# An antibody Fv against human collagen XVI, mutation by mutation

The target, from the human collagen alpha-1(XVI) chain (COL16A1): GFNLIHRLSLMKTSAIKKIRNPKGPLILRLGAAPVTQPTRRVFPRGLPEEFALVLTLLLKKHTHQKTWYLFQVTDANGYPQISLEVNSQERSLELRAQGQDGDFVSCIFPVPQLFDLRWHKLMLSVAGRVASVHVDCSSASSQPLGPRRPMRPVGHVFLGLDAEQGKPVSFDLQQVHIYCDP

The starting antibody Fv: VH: QVQLVESGGGLVKPGGSLRLSCAASGHTFSNYYMHWIRQAPGKGLEWVSYILNYGSYTYYADSVKGRFTISRDNAKSSLYLQMNSLRAEDTAVYYCARTMGPGRYPFDYWGQGTLVTVSS VL: DIQMTQSPSSLSASVGDRVTITCQASQDISNYLNWYQQKPGKAPKLLIYAASNLQTGVPSRFSGSGSGTDFTFTISGLQPEDIATYYCQQYDNRPYTFGGGTKVEIK

Computed backbone of the complex, before any changes:
Amino acid sequence: GFNLIHRLSLMKTSAIKKIRNPKGPLILRLGAAPVTQPTRRVFPRGLPEEFALVLTLLLKKHTHQKTWYLFQVTDANGYPQISLEVNSQERSLELRAQGQDGDFVSCIFPVPQLFDLRWHKLMLSVAGRVASVHVDCSSASSQPLGPRRPMRPVGHVFLGLDAEQGKPVSFDLQQVHIYCDP
Amino acid sequence: QVQLVESGGGLVKPGGSLRLSCAASGHTFSNYYMHWIRQAPGKGLEWVSYILNYGSYTYYADSVKGRFTISRDNAKSSLYLQMNSLRAEDTAVYYCARTMGPGRYPFDYWGQGTLVTVSS
Amino acid sequence: DIQMTQSPSSLSASVGDRVTITCQASQDISNYLNWYQQKPGKAPKLLIYAASNLQTGVPSRFSGSGSGTDFTFTISGLQPEDIATYYCQQYDNRPYTFGGGTKVEIK
Repeated sequence: GFNLIHRLSLMKTSAIKKIRNPKGPLILRLGAAPVTQPTRRVFPRGLPEEFALVLTLLLKKHTHQKTWYLFQVTDANGYPQISLEVNSQERSLELRAQGQDGDFVSCIFPVPQLFDLRWHKLMLSVAGRVASVHVDCSSASSQPLGPRRPMRPVGHVFLGLDAEQGKPVSFDLQQVHIYCDP
Repeated sequence: QVQLVESGGGLVKPGGSLRLSCAASGHTFSNYYMHWIRQAPGKGLEWVSYILNYGSYTYYADSVKGRFTISRDNAKSSLYLQMNSLRAEDTAVYYCARTMGPGRYPFDYWGQGTLVTVSS
Repeated sequence: DIQMTQSPSSLSASVGDRVTITCQASQDISNYLNWYQQKPGKAPKLLIYAASNLQTGVPSRFSGSGSGTDFTFTISGLQPEDIATYYCQQYDNRPYTFGGGTKVEIK
């Protein structure tokens, strides 16, 4: 799989605080600087149509009233190709992707367990016309997803982007991976 | 295709109230941020307010903050602007418009506007 | 607030002329600038987004360029149907602001 910590140059970004954790993986404290790279650097052949996104993350209390993009890939003009949006007020995730008809296709996953100020492993799987979300050891929540436009290797990849102001969002991260075979 | 239609404009006395509506069709309304933009007669364009696609956040121009309330009903594909404590300087054609997300996206579709006249 | 200074406020040109309109932002807005056309009695229509990208269905005689603070909009061969007021608009940060407009007329 693709290790996005490496592909987004998180270890090389001095504004991102690295916190040693003697009992587990290193903690990356995000929010002080934008986390973005050109899509061609992150996914040279584009993000595959079927993939799994896996994160180990800690959501902070300050984000509980915010809407923000946990993960987003844009096109060359900054329009979203695919987004995973955190809706903190509804305690849900929304996956949005460009549809074949030119409008977005989307689905929503209730994830109240993510908002307890503890570490969680989140897995999003996109396969065919279905998207699924797992949190930790829970049962998958699956939703239908309409037909999508193929992903193009243009634009930028973002991790932690405020939907209201377009600024970095504070959260802690230990893992972020893309697997091409969900 | 995409169509935005405003209604609810009219003549009102200073201090009065009006509620504008914008009915959307031809797209999935809940995919889009919605905005109000106004244009005083013979003047340029002034952005008024926006609301996120599920209504979790709103933002207002300073000139209307505290007097206007933007809202939406995604089940009815409708956007609203409640205007209270109206002033003569609020006289304008009010347009609704959509964007695909926060500030980095253009107003790609506009309604035809509804006229609000505030006078004694 | 980001101020948008648009020049000229009005102009007259002949059919076939090249028309140039400028827009200056009070701070760096990267390429987050749009151009709109508004015909009398009608709503604005998006022509150019992200400084230089032509919106679908807009004739190729319209173009835009620039980044940072200085932006230019060009009509390469003015047509009678181009009589309108043209507005630039920044969308880098809220409140989103428009230039004062340029009224284009045919001689």

Antibody residues are marked HC (heavy chain) or LC (light chain) and numbered sequentially along each chain. The target site is a face of strands bordered by loops. The strands offer polar side chains such as Thr67, Glu85, Asn87 and Arg96 alongside the rings of Tyr69 and Phe104, while the loops contribute Tyr79, Pro80 and the stretch from Ala163 to Lys167.

However plausible, all structures and binding effects here are computed predictions, not measurements. Each mutant is built on the running best and compared with it. At first that is the starting Fv, which cannot be placed reliably on the target.

## CDR-H1, CDR-H3 and the light chain

HC Asn31Ile/LC Asn53Thr replaces amides in CDR-H1 and CDR-L2, neither with known contacts. It yields a binder predicted to grip the target about as firmly as the running best. Its placement remains uncertain, so no contacts explain the result, and neither mutation is kept.

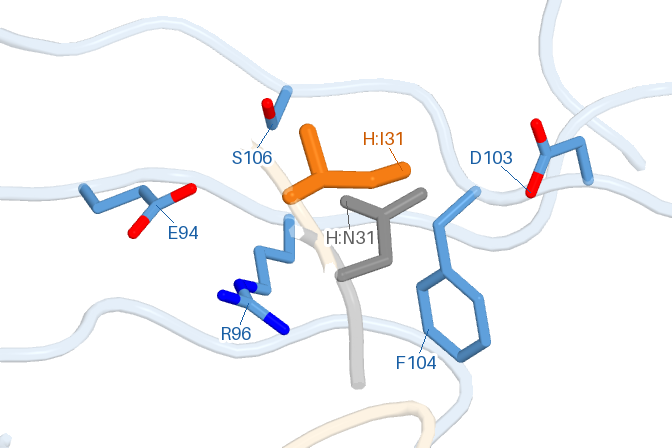
HC Asn31Ile near target Arg96, Asp103 and Phe104, with the old side chain gray, the new one orange and target residues blue. Only one of the repeated predictions is pictured each time, with dashes for its possible hydrogen bonds; the text goes by what most predictions agree on, which may be fewer bonds.

LC Arg94Gln removes a positive charge from CDR-L3, at a position with no assigned partner so far. In silico, it should lower affinity for the target. The binding mode is still unresolved, although losing an attraction to an acidic target residue is a plausible cause. LC Arg94 stays.

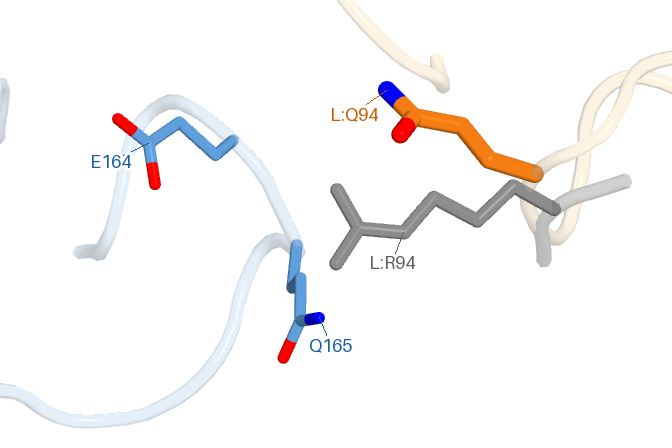
LC Arg94Gln beside target Glu164 and Gln165.

HC Gly101Asn/LC Tyr49Leu adds an amide to CDR-H3 and removes a framework ring, again where contacts are unknown. Seemingly, this variant's computed affinity is about the same as that of the running best. No dependable complex emerges to interpret, and both mutations are dropped.

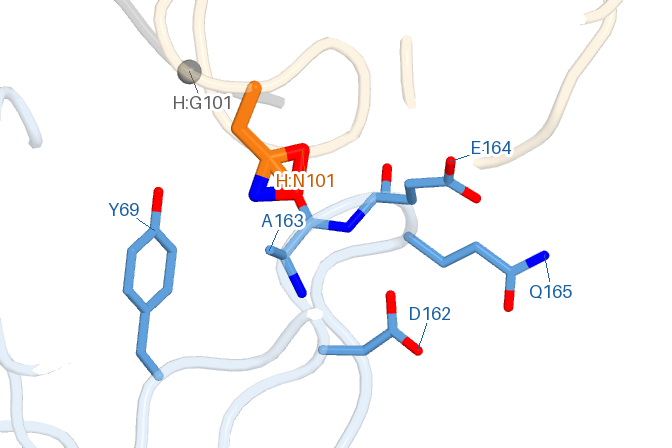
HC Gly101Asn with target Tyr69 and the loop from Asp162 to Gln165.

HC Tyr33Trp/HC Gly101Ser enlarges a CDR-H1 ring and gives CDR-H3 a small hydroxyl side chain. Neither old residue has a defined partner. Judged against the running best, the variant's predicted hold on the target is firmer, and it becomes the running best.

The Fv now takes a well-defined position. HC Trp33 rests against target Glu164, while HC Ser101 only grazes target Tyr69, Glu85 and Arg96. The broad indole may cover the glutamate's aliphatic stem, and serine may restrain a loop that glycine leaves flexible, but this mutant cannot separate the two effects.

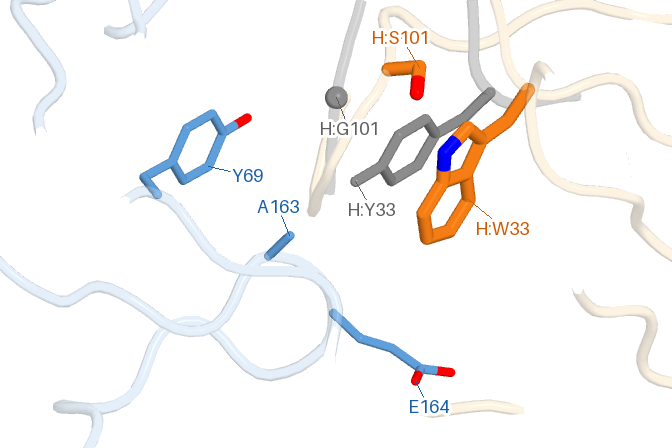
HC Tyr33Trp/HC Gly101Ser near target Tyr69, Ala163 and Glu164.

## HC position 33 and its surroundings

HC Thr28Ser/HC Trp33Tyr trims a CDR-H1 threonine whose backbone hydrogen-bonds to target Asp103 and replaces the indole lying on target Glu164. The resulting binder is expected to grip less firmly than the running best, and it is set aside. Its placement becomes uncertain. Since serine can offer the same backbone bond, the ring change is the likelier cause.

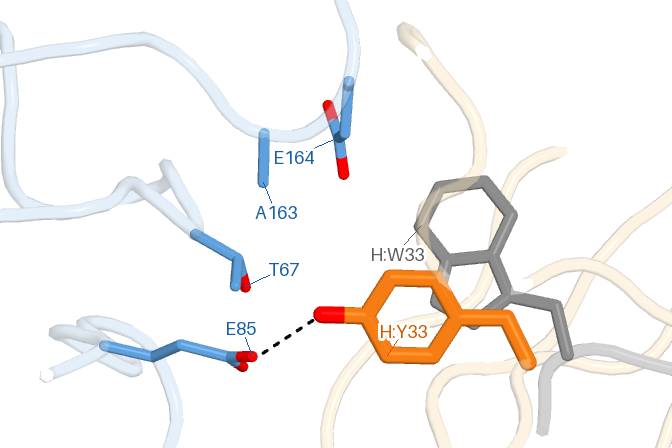
HC Trp33Tyr among target Thr67, Glu85, Ala163 and Glu164.

HC Thr28Lys/HC Trp33Tyr changes the same partners of target Asp103 and Glu164, this time adding a positive charge. In silico, the pair should lower affinity, so it is not kept. Lysine could in principle attract the aspartate, but there is no trustworthy structure to show that it does.

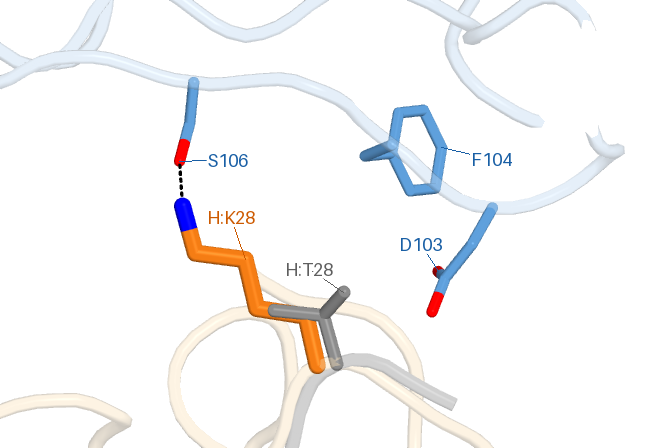
HC Thr28Lys near target Asp103, Phe104 and Ser106.

HC Trp33Tyr/HC Ser101Ala swaps the indole on target Glu164 and removes the hydroxyl from the serine brushing target Tyr69, Glu85 and Arg96. Compared with that of the running best, this variant's predicted affinity is lower. Its contacts cannot be assigned, and either mutation could contribute. Neither is retained.

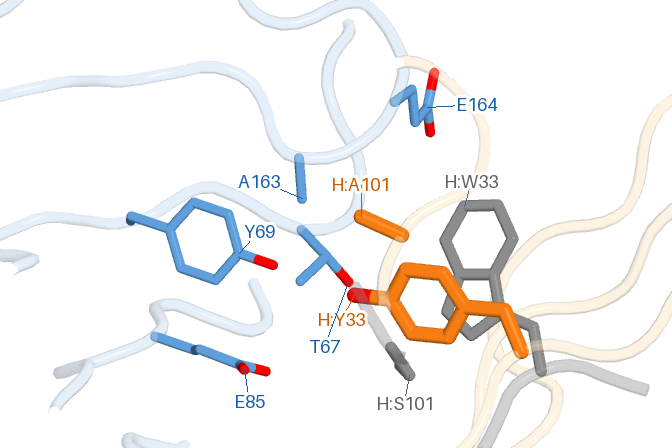
HC Trp33Tyr/HC Ser101Ala with target Thr67, Tyr69, Glu85 and Glu164.

HC Ser30Asn/HC Trp33Tyr pairs the same ring swap with a change to a CDR-H1 serine in slight contact with target Arg96. Judged against the running best, the modelled hold is looser. The Fv again lacks a clear orientation, and the mutant is discarded.

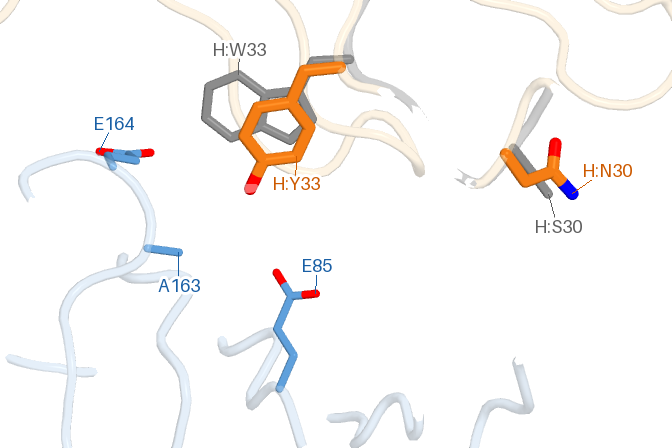
HC Ser30Asn/HC Trp33Tyr with target Glu85, Ala163 and Glu164.

HC Trp33Tyr/HC Tyr57Phe combines the ring swap with removal of the hydroxyl from a CDR-H2 tyrosine that skims target Gln89 and Glu164. It yields a binder predicted to grip less firmly, with no reliable placement, so the running best stands.

None of these mutants isolates HC Trp33Tyr. Still, the same outcome with such different companions suggests that the tryptophan helps seat the antibody.

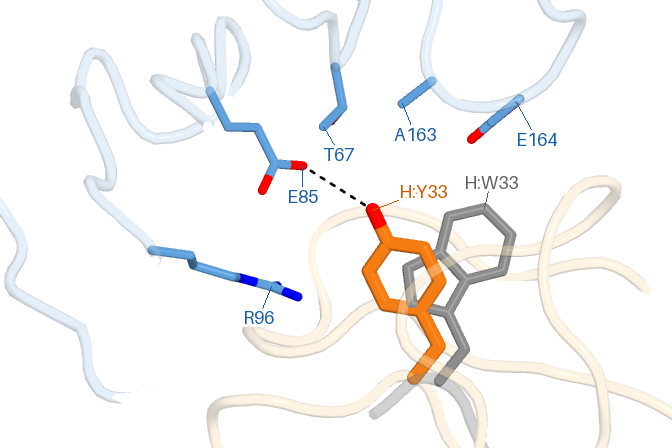
HC Trp33Tyr near target Thr67, Glu85, Arg96 and Glu164.

## CDR-H2 and the polar strands

HC Leu52Tyr replaces a CDR-H2 leucine that only just reaches target Thr67. In silico, it should raise affinity greatly, and this mutant becomes the running best.

The tyrosine hydrogen-bonds to target Thr67, Glu85 and Asn87 and presses against the threonine and asparagine. Its ring probably spans a gap, delivering a hydroxyl to polar groups with which leucine's side chain cannot bond. The neighbours adjust too: HC Trp33 gains contact with target Thr67, HC Tyr50 meets target Glu164, and HC Tyr57 bonds to the backbone of target Lys66. Together, these gains apparently outweigh the contacts lost between HC Tyr54 and target Ile108 and between HC Arg104 and target Gln165.

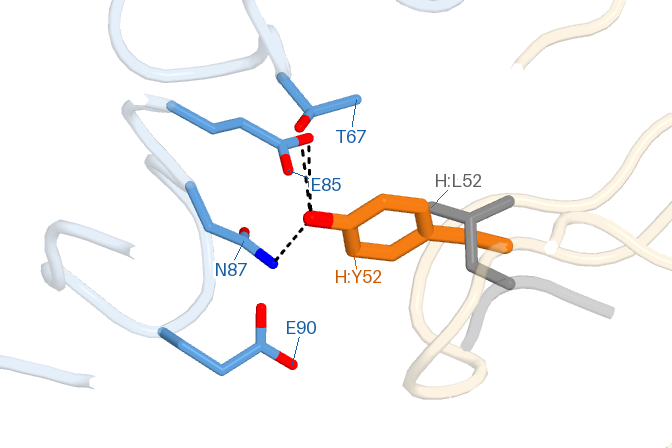
HC Leu52Tyr beside target Thr67, Glu85, Asn87 and Glu90.

## CDR-H3 between strands and loops

HC Pro102Glu puts a flexible acid in place of a proline that sits against target Glu164. Seemingly, the variant's computed affinity is far lower than that of the running best, and the proline stays.

The glutamate does hydrogen-bond to target Thr67 and the Glu164 backbone, and it lies against target Ala163 and Glu164. However, its charge comes close to the target's acidic Glu85, Asp162 and Glu164. HC Trp33 also loses its packing with target Thr67 and Glu164, and HC Asn31 loses its bond to target Arg96. Repulsion, perhaps compounded by the loss of proline's rigidity, likely costs more than the new bonds and some added CDR-H2 contacts repay.

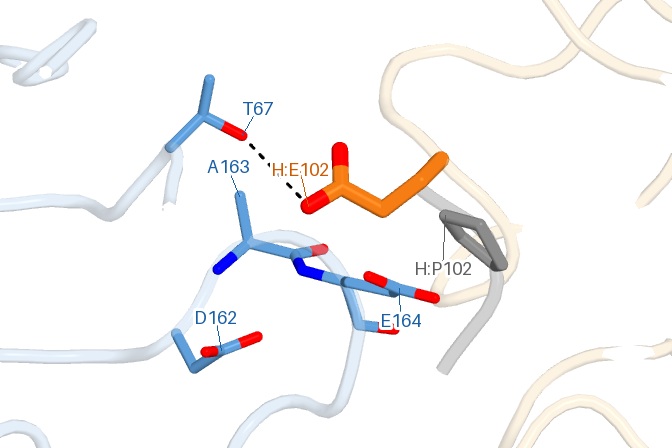
HC Pro102Glu with target Thr67, Asp162, Ala163 and Glu164.

HC Met100Tyr replaces a methionine nestled against target Pro80 and Phe104. Judged against the running best, the variant's predicted hold is firmer, and the mutation is carried forward.

Tyrosine preserves those contacts, extends to target Tyr69 and Arg96, and hydrogen-bonds to target Ser83, although HC Tyr57 gives up its bond to the target Lys66 backbone. A ring tipped with a hydroxyl probably suits this patch because the surface is partly hydrophobic and partly polar.

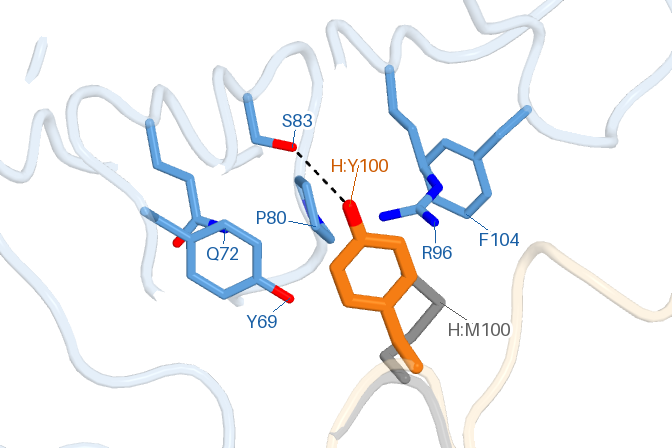
HC Met100Tyr among target Tyr69, Pro80, Ser83, Arg96 and Phe104.

## Around target Asp103 and Asn77

HC Asn31Phe/LC Asn53Leu makes two polar positions hydrophobic. HC Asn31 hydrogen-bonds to target Arg96, Asp103 and the Phe104 backbone, while LC Asn53 lightly brushes target Asn77. The pair yields a binder expected to grip about as firmly as the running best, and it is not adopted.

The phenylalanine lies across target Arg96, Asp103, Phe104 and Ser106, bonding to the arginine through its backbone, and the leucine settles against target Asn77. HC Thr28 gains a bond to target Asp103 as HC Tyr32 loses one. HC Tyr100 loses its bond to target Ser83, and HC Tyr52 its packing with target Glu85. The added packing appears roughly to offset the lost polar contacts.

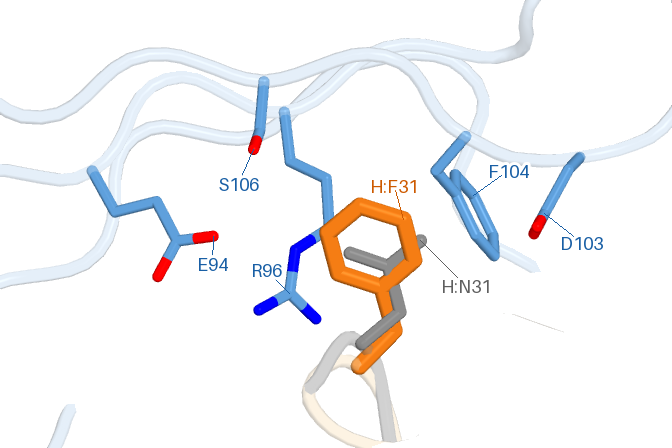
HC Asn31Phe near target Arg96, Asp103, Phe104 and Ser106.

HC Thr28Asn changes the threonine whose backbone bonds to target Asp103. In silico, it should leave affinity essentially unaltered, so the threonine remains. Asparagine makes the same backbone bond, which probably explains the tolerance. HC Trp33 loses packing with target Ala163, and HC Tyr52 with target Glu85, at no evident cost.

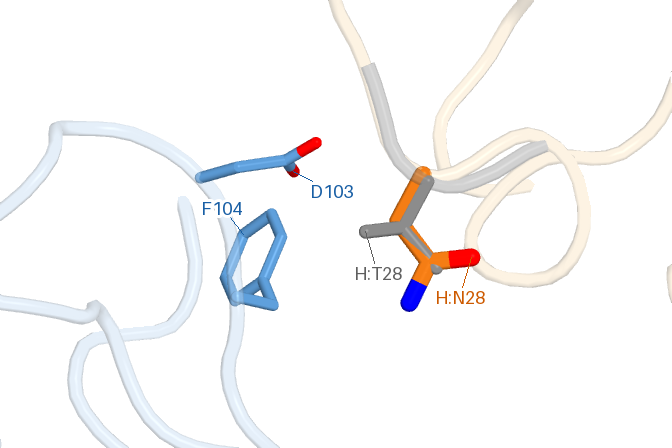
HC Thr28Asn beside target Asp103 and Phe104.

## The whole interface

The best design overall carries HC Tyr33Trp/HC Leu52Tyr/HC Met100Tyr/HC Gly101Ser. It has a confidently modelled interface and is predicted to bind far better than the starting Fv.

Its sequence: VH: QVQLVESGGGLVKPGGSLRLSCAASGHTFSNYWMHWIRQAPGKGLEWVSYIYNYGSYTYYADSVKGRFTISRDNAKSSLYLQMNSLRAEDTAVYYCARTYSPGRYPFDYWGQGTLVTVSS VL: DIQMTQSPSSLSASVGDRVTITCQASQDISNYLNWYQQKPGKAPKLLIYAASNLQTGVPSRFSGSGSGTDFTFTISGLQPEDIATYYCQQYDNRPYTFGGGTKVEIK

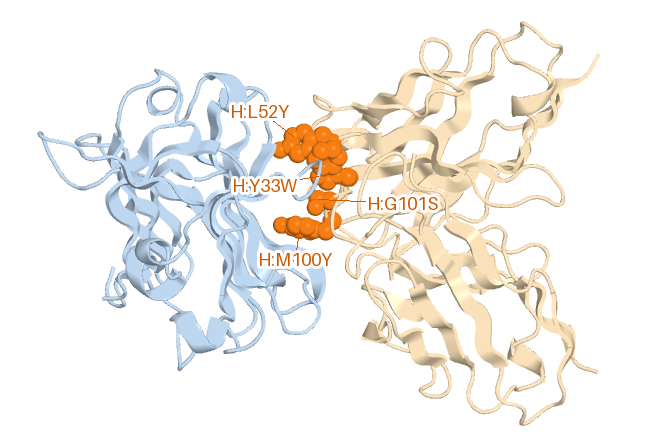
The final complex, with the target pale blue, the antibody pale orange and the side chains that differ from the start as orange spheres.

The predictions favor large aromatic side chains at the heart of this interface. The clearest cases are tyrosine at HC 52, reaching target Thr67, Glu85 and Asn87, and tyrosine at HC 100, covering target Pro80 and Phe104 while bonding to Ser83. Tryptophan at HC 33, against target Thr67, Ala163 and Glu164, has consistent support, though only from paired mutations. HC Ser101 bonds to the target Ala163 backbone in the final model, but its own contribution is unresolved.

Around target Glu164, the predictions favor keeping HC Pro102 and the positive LC Arg94, which forms a salt bridge with that glutamate in the final complex. HC 28, HC 31 and LC 53 look more permissive. The changes to avoid are returning HC 33 to tyrosine, removing the charge at LC 94 and, above all, placing an acid at HC 102 beside the target's own carboxylates.